The target is the bacterial thiamine biosynthesis protein ThiS.

Target sequence: MRIVFLPSRKELELRGSYRVADLLRELKLLPGTVLVIRNNEMLTTEDLVDDTDTVEIRNVISGGAA

Starting nanobody, numbered sequentially along its chain: QVKLQQSGGGLVQPGGSLRLSCAASESPTGISRQGWYRQAPGNQRELVATIDSDGNLKYADSVKGRFTISRDNAKNTVYLQMNNLEPGDTAVYYCNLKVQITPRLSTIYWGQGTQVTVSS

The predicted pose of the binder on its target:
Amino acid sequence: MRIVFLPSRKELELRGSYRVADLLRELKLLPGTVLVIRNNEMLTTEDLVDDTDTVEIRNVISGGAA
Amino acid sequence: QVKLQQSGGGLVQPGGSLRLSCAASESPTGISRQGWYRQAPGNQRELVATIDSDGNLKYADSVKGRFTISRDNAKNTVYLQMNNLEPGDTAVYYCNLKVQITPRLSTIYWGQGTQVTVSS
Repeated sequence: MRIVFLPSRKELELRGSYRVADLLRELKLLPGTVLVIRNNEMLTTEDLVDDTDTVEIRNVISGGAA
Repeated sequence: QVKLQQSGGGLVQPGGSLRLSCAASESPTGISRQGWYRQAPGNQRELVATIDSDGNLKYADSVKGRFTISRDNAKNTVYLQMNNLEPGDTAVYYCNLKVQITPRLSTIYWGQGTQVTVSS
């Protein structure tokens, strides 16, 4: 899969199929600290991603009350 | 963090030649592939030419015999020599650098893009 971090646009390629939870573990990211997006839809930790996917990862910005 | 700086684009008449350059800010360990891609307006980004760590070359069919990829490891620079240019070669050209971190994980770096325009 192609992985694009936003807004930095850092790009990784990760081979294989993963649950989002396992993808985040592979990338050393904590669930709840990032949003995982495919085709403009937010994925859950139970969703599957594979070599055909492009996945965007955004940091969760605290301050949603402001 | 590797930065890729591109140069050498511009406006040229059909049949003309250009040489694109892509200079890396450093030479990372584990480079698995370097290459050139292009994107015309309204189109997907397409492969033009690649060179792997073993020196194996790959070209798009549309550019074979006209374009040559090369590299200068002492300057951390990859080149694309473009000869006999056609209007269909008009696009933004991007260089990239793929660095393997683990058997399954790679980092991909992209240059900023260079416009090439072939018009009479």

All structures here are computed models of target and binder, and every outcome is a prediction drawn from them rather than a measurement.

The first round puts aspartate in place of the binder's Leu105, and the modelled interface deteriorates sharply. In the starting design this CDR3 leucine rests against the target's Leu12 and Leu14, while the variant has no reliable placement. Burying a carboxylate among leucines would probably be costly.

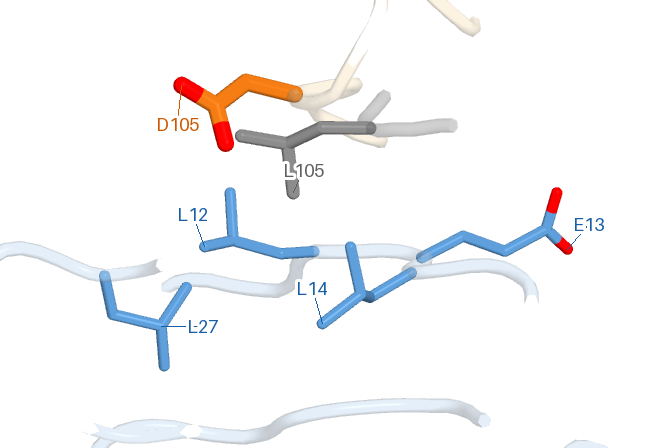
Aspartate in place of Leu105, overlaid on the earlier pose near target Leu12, Leu14 and Leu27, with the old side chain gray, the new one orange and the target's residues blue. In every panel, a dashed line is a polar contact in that particular model; the text goes by what most predictions agree on, which may be fewer bonds.

With aspartate in place of Ser32, in the binder's CDR1, the modelled interface is essentially unchanged. Neither side chain keeps a steady contact with the target, which may explain the indifference. The starting design remains the best design so far.

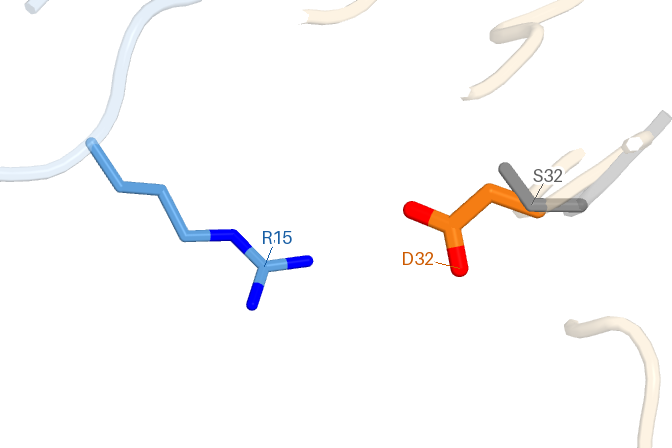
Aspartate in place of Ser32, with target Arg15.

Histidine in place of Arg104, together with proline in place of Ser106, makes the modelled interface deteriorate severely. The binder's Arg104 pairs backbone to backbone with the target's Arg15 and hydrogen-bonds to Tyr18, while Ser106 pairs likewise with the target's Glu13. The variant cannot be placed with confidence. Proline lacks the amide hydrogen such pairing uses, though either mutation could be responsible.

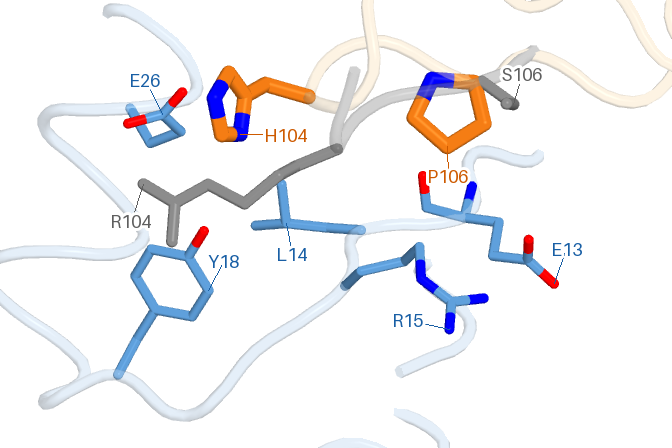
Histidine in place of Arg104 and proline in place of Ser106, overlaid on the earlier pose near target Glu13, Arg15 and Tyr18.

The modelled interface deteriorates with proline in place of the binder's Thr107. Proline still lies against the target's Leu12, as threonine does, but the neighbouring Ile108 loses its packing on the target's Glu11. The rigid ring may distort this stretch of CDR3.

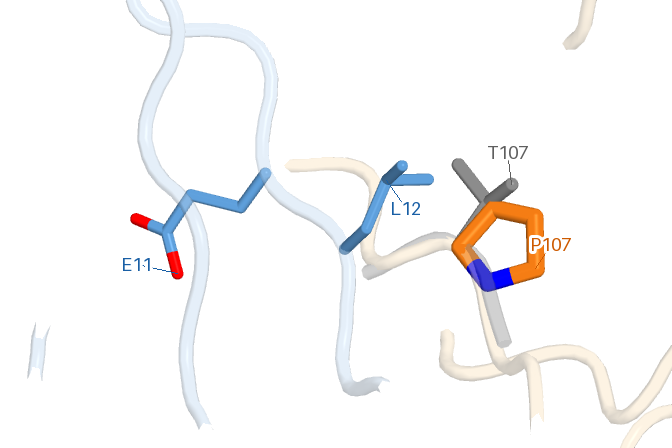
Proline in place of Thr107, with target Glu11 and Leu12.

Next come isoleucine in place of Leu105 and leucine in place of Ile108, and the modelled interface deteriorates. Binder position 105 still meets the target's Leu12 and Leu14. Position 108 keeps its backbone bond to the target's Glu11 and its packing on Glu11 and Glu13, and now also reaches Arg2 and Leu12. These contacts do not explain the decline, and the mutations' effects cannot be separated.

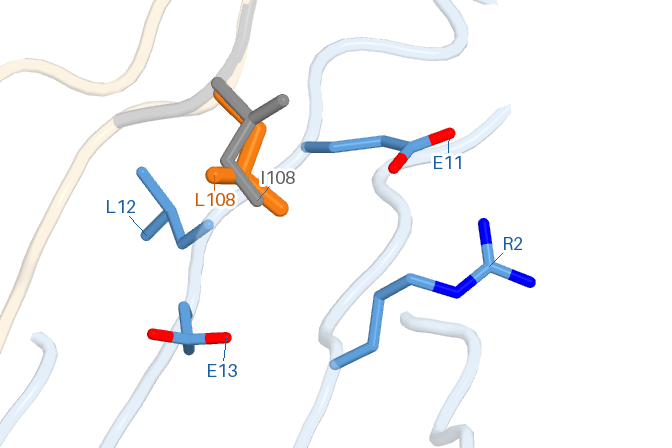
Leucine in place of Ile108, with target Arg2, Glu11, Leu12 and Glu13.

When the binder takes proline in place of Lys98 and phenylalanine in place of Ile108, the modelled interface deteriorates badly. No dependable pose remains. Proline cannot reproduce the salt bridge from Lys98, in CDR3, to the target's Glu13, and phenylalanine may crowd the space over Glu11 and Glu13. Either change might account for the loss.

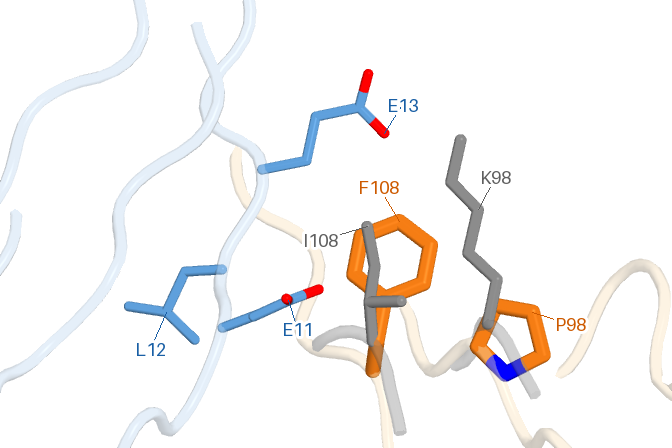
Phenylalanine in place of Ile108 and proline in place of Lys98, with target Glu11, Leu12 and Glu13.

Histidine in place of both Leu105 and Thr107 brings a steep deterioration in the modelled interface. Both original binder residues lean on the target's Leu12, and Leu105 also on Leu14, but the variant finds no convincing position. Polar rings plausibly suit this oily patch poorly, although neither is tested alone.

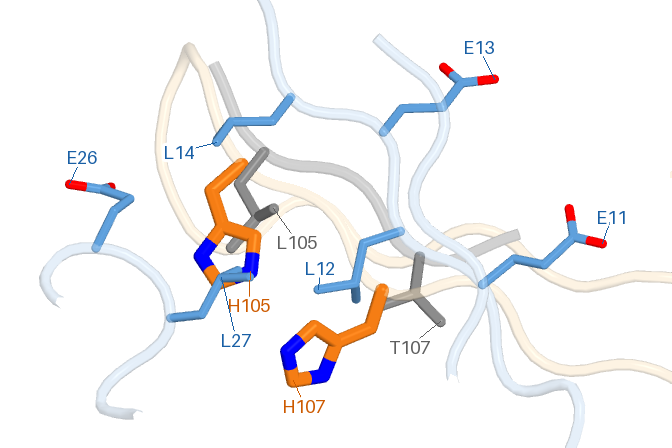
Histidine in place of Leu105 and Thr107, overlaid on the earlier pose near target Leu12, Leu14 and Leu27.

With aspartate in place of Pro103 and tyrosine in place of Ile108, the modelled interface deteriorates. The binder's Pro103 only grazes the target's Arg15, whereas aspartate forms a hydrogen bond to it involving the backbone. Tyrosine keeps isoleucine's contacts and adds a hydrogen bond to the target's Glu13. However, the binder's Thr107 comes away from the target's Leu12, so the added bonds may cost some fit.

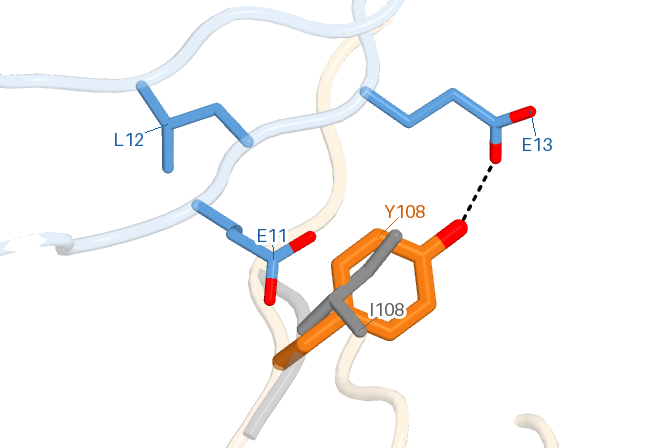
Tyrosine in place of Ile108, with target Glu11, Leu12 and Glu13.

A round with aspartate in place of both Ser32 and Thr107 improves the modelled interface. The binder's Asp107 trades threonine's packing on the target's Leu12 for a salt bridge to Lys10, and the binder's Ile108 now touches Leu12. Asp32 still has no steady partner and made no difference alone, so position 107 is the likelier source of the gain. Both mutations carry forward in the best design so far.

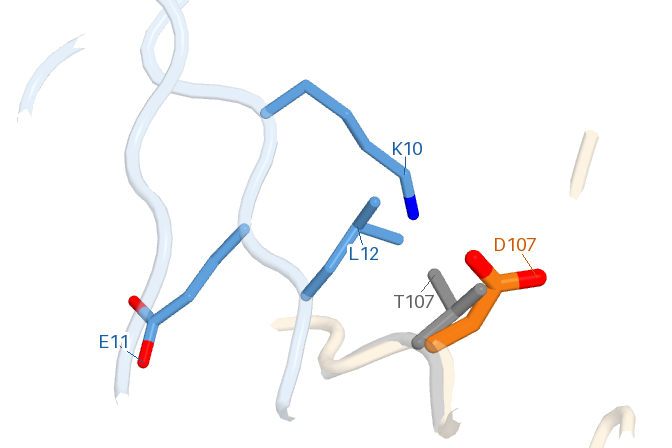
Aspartate in place of Thr107, with target Lys10, Glu11 and Leu12.

On this new background, glutamate in place of the binder's Ile108 makes the modelled interface deteriorate drastically. Isoleucine lies across the target's Glu11, Leu12 and Glu13, whereas the variant yields no trustworthy pose. An acid set between two target glutamates is probably repelled.

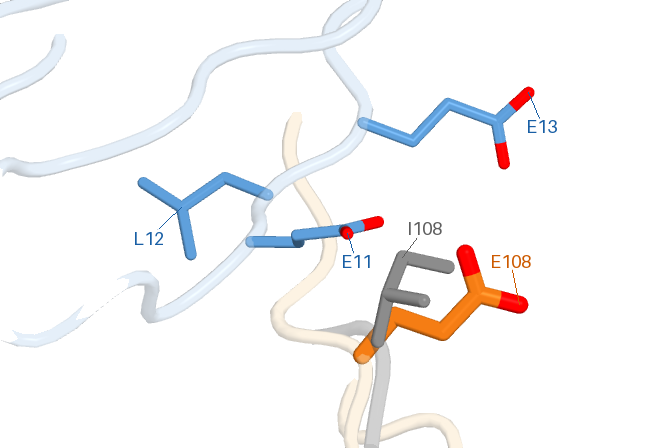
Glutamate in place of Ile108, with target Glu11, Leu12 and Glu13.

The modelled interface deteriorates with histidine in place of Ser106 and asparagine in place of Ile108. Both binder positions keep their backbone bonds, to the target's Glu13 and Glu11 respectively. Asparagine adds a hydrogen bond to Glu11 and still touches Leu12, but no longer packs against Glu13. That loss may matter, though the histidine could also contribute.

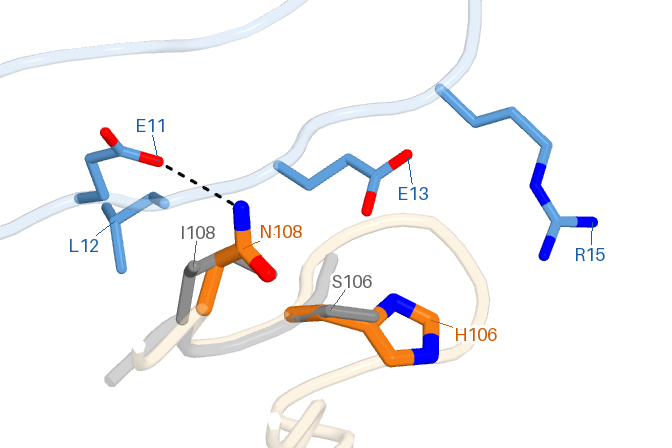
Asparagine in place of Ile108 and histidine in place of Ser106, with target Glu11, Leu12, Glu13 and Arg15.

Glycine in place of Arg104, combined with aspartate in place of Ile108, causes the modelled interface to deteriorate heavily. The variant has no credible placement. Glycine could loosen the binder backbone that pairs with the target's Arg15, while aspartate brings negative charge beside the target's Glu11 and Glu13. The earlier glutamate result suggests that the acid alone might suffice.

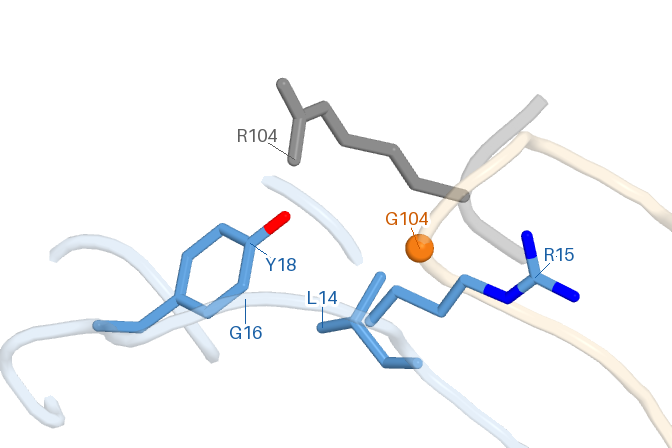
Glycine in place of Arg104, overlaid on the earlier pose near target Leu14, Arg15, Gly16 and Tyr18.

Given threonine in place of the binder's Leu105, the modelled interface deteriorates greatly. The packing on the target's Leu12 and Leu14 gives way to an uncertain pose. Threonine is uncharged, so this result and the earlier aspartate together suggest that the site needs hydrocarbon bulk.

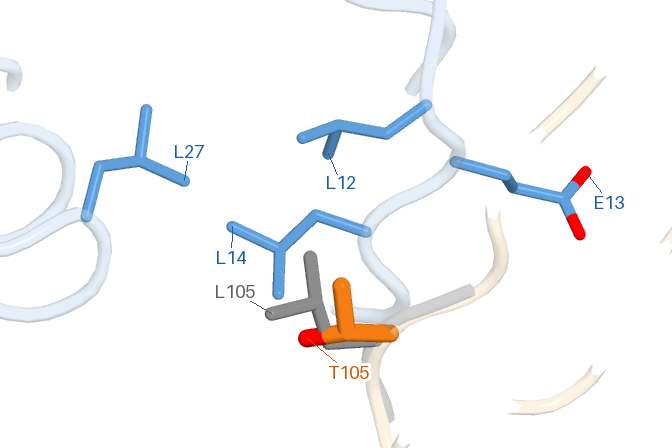
Threonine in place of Leu105, overlaid on the earlier pose near target Leu12, Leu14 and Leu27.

Threonine in place of the binder's Ile108 leads to a large deterioration of the modelled interface. The contacts with the target's Glu11, Leu12 and Glu13 are replaced by no clear arrangement. Threonine branches as isoleucine does, but its hydroxyl may cover those residues' carbon atoms poorly. Polarity is at most a partial explanation, since the asparagine variant holds its pose.

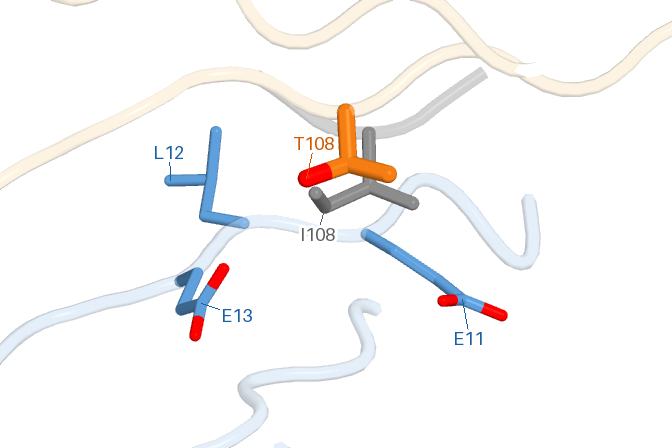
Threonine in place of Ile108, with target Glu11, Leu12 and Glu13.

Asparagine in place of the binder's Asp107 leaves the modelled interface about level. The salt bridge to the target's Lys10 disappears, and asparagine only brushes Lys10, Glu11 and Leu12. The bridge therefore seems dispensable, and the earlier gain may owe more to side-chain shape or backbone preference than to charge. The best design so far keeps aspartate.

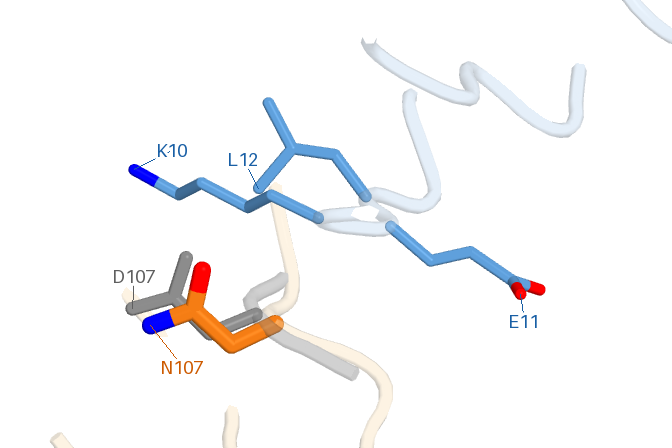
Asparagine in place of Asp107, with target Lys10, Glu11 and Leu12.

With valine in place of the binder's Ile108, the modelled interface improves. Valine retains the backbone bond to the target's Glu11 and the packing on Glu11, Leu12 and Glu13, and the binder's Lys98 now packs against Glu13 as well. The shorter side chain may let the strands settle together while staying nonpolar, unlike the similarly sized threonine. The gain comes despite like charges drawing close: binder Asp32 to target Glu13, and binder Arg33 to target Arg15. The valine is kept.

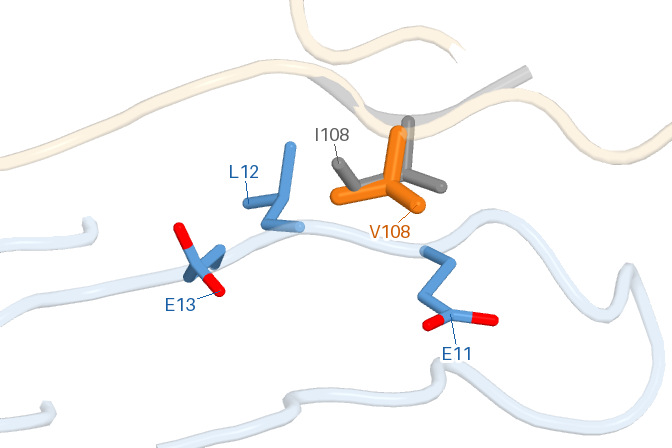
Valine in place of Ile108, with target Glu11, Leu12 and Glu13.

The best design overall carries Asp32, Asp107 and Val108. Its modelled interface is far better than that of the starting design, although the prediction is only moderately confident.

Final sequence: QVKLQQSGGGLVQPGGSLRLSCAASESPTGIDRQGWYRQAPGNQRELVATIDSDGNLKYADSVKGRFTISRDNAKNTVYLQMNNLEPGDTAVYYCNLKVQITPRLSDVYWGQGTQVTVSS

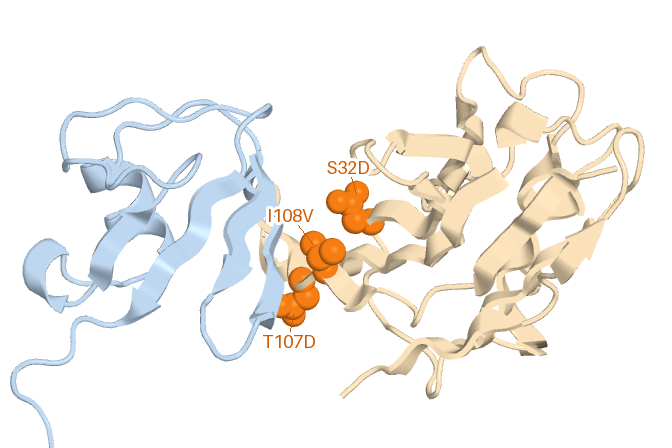
The whole final complex, with the target pale blue, the binder pale orange and the side chains that differ from the start as orange spheres.

The predictions favor a CDR3 that runs along the target's strand from Lys10 to Arg15, with the backbones of binder residues 104, 106 and 108 bonding to the target's Arg15, Glu13 and Glu11. Binder position 105 does best with leucine, set against the target's Leu12, Leu14 and Leu27. Position 108 does best with a compact, branched, nonpolar side chain, valine ahead of isoleucine. At 107, facing the target's Lys10, aspartate and asparagine serve about equally. The binder's Lys98 forms a salt bridge with the target's Glu13 and its framework Trp110 hydrogen-bonds to Glu11, though neither is tested in isolation.

The models argue against small polar or acidic side chains at 105 and 108, and against proline within the paired stretch. Larger side chains at 108 also fare poorly, but only ever appear alongside other mutations. Extra hydrogen bonds or contacts are not enough by themselves to improve predicted binding.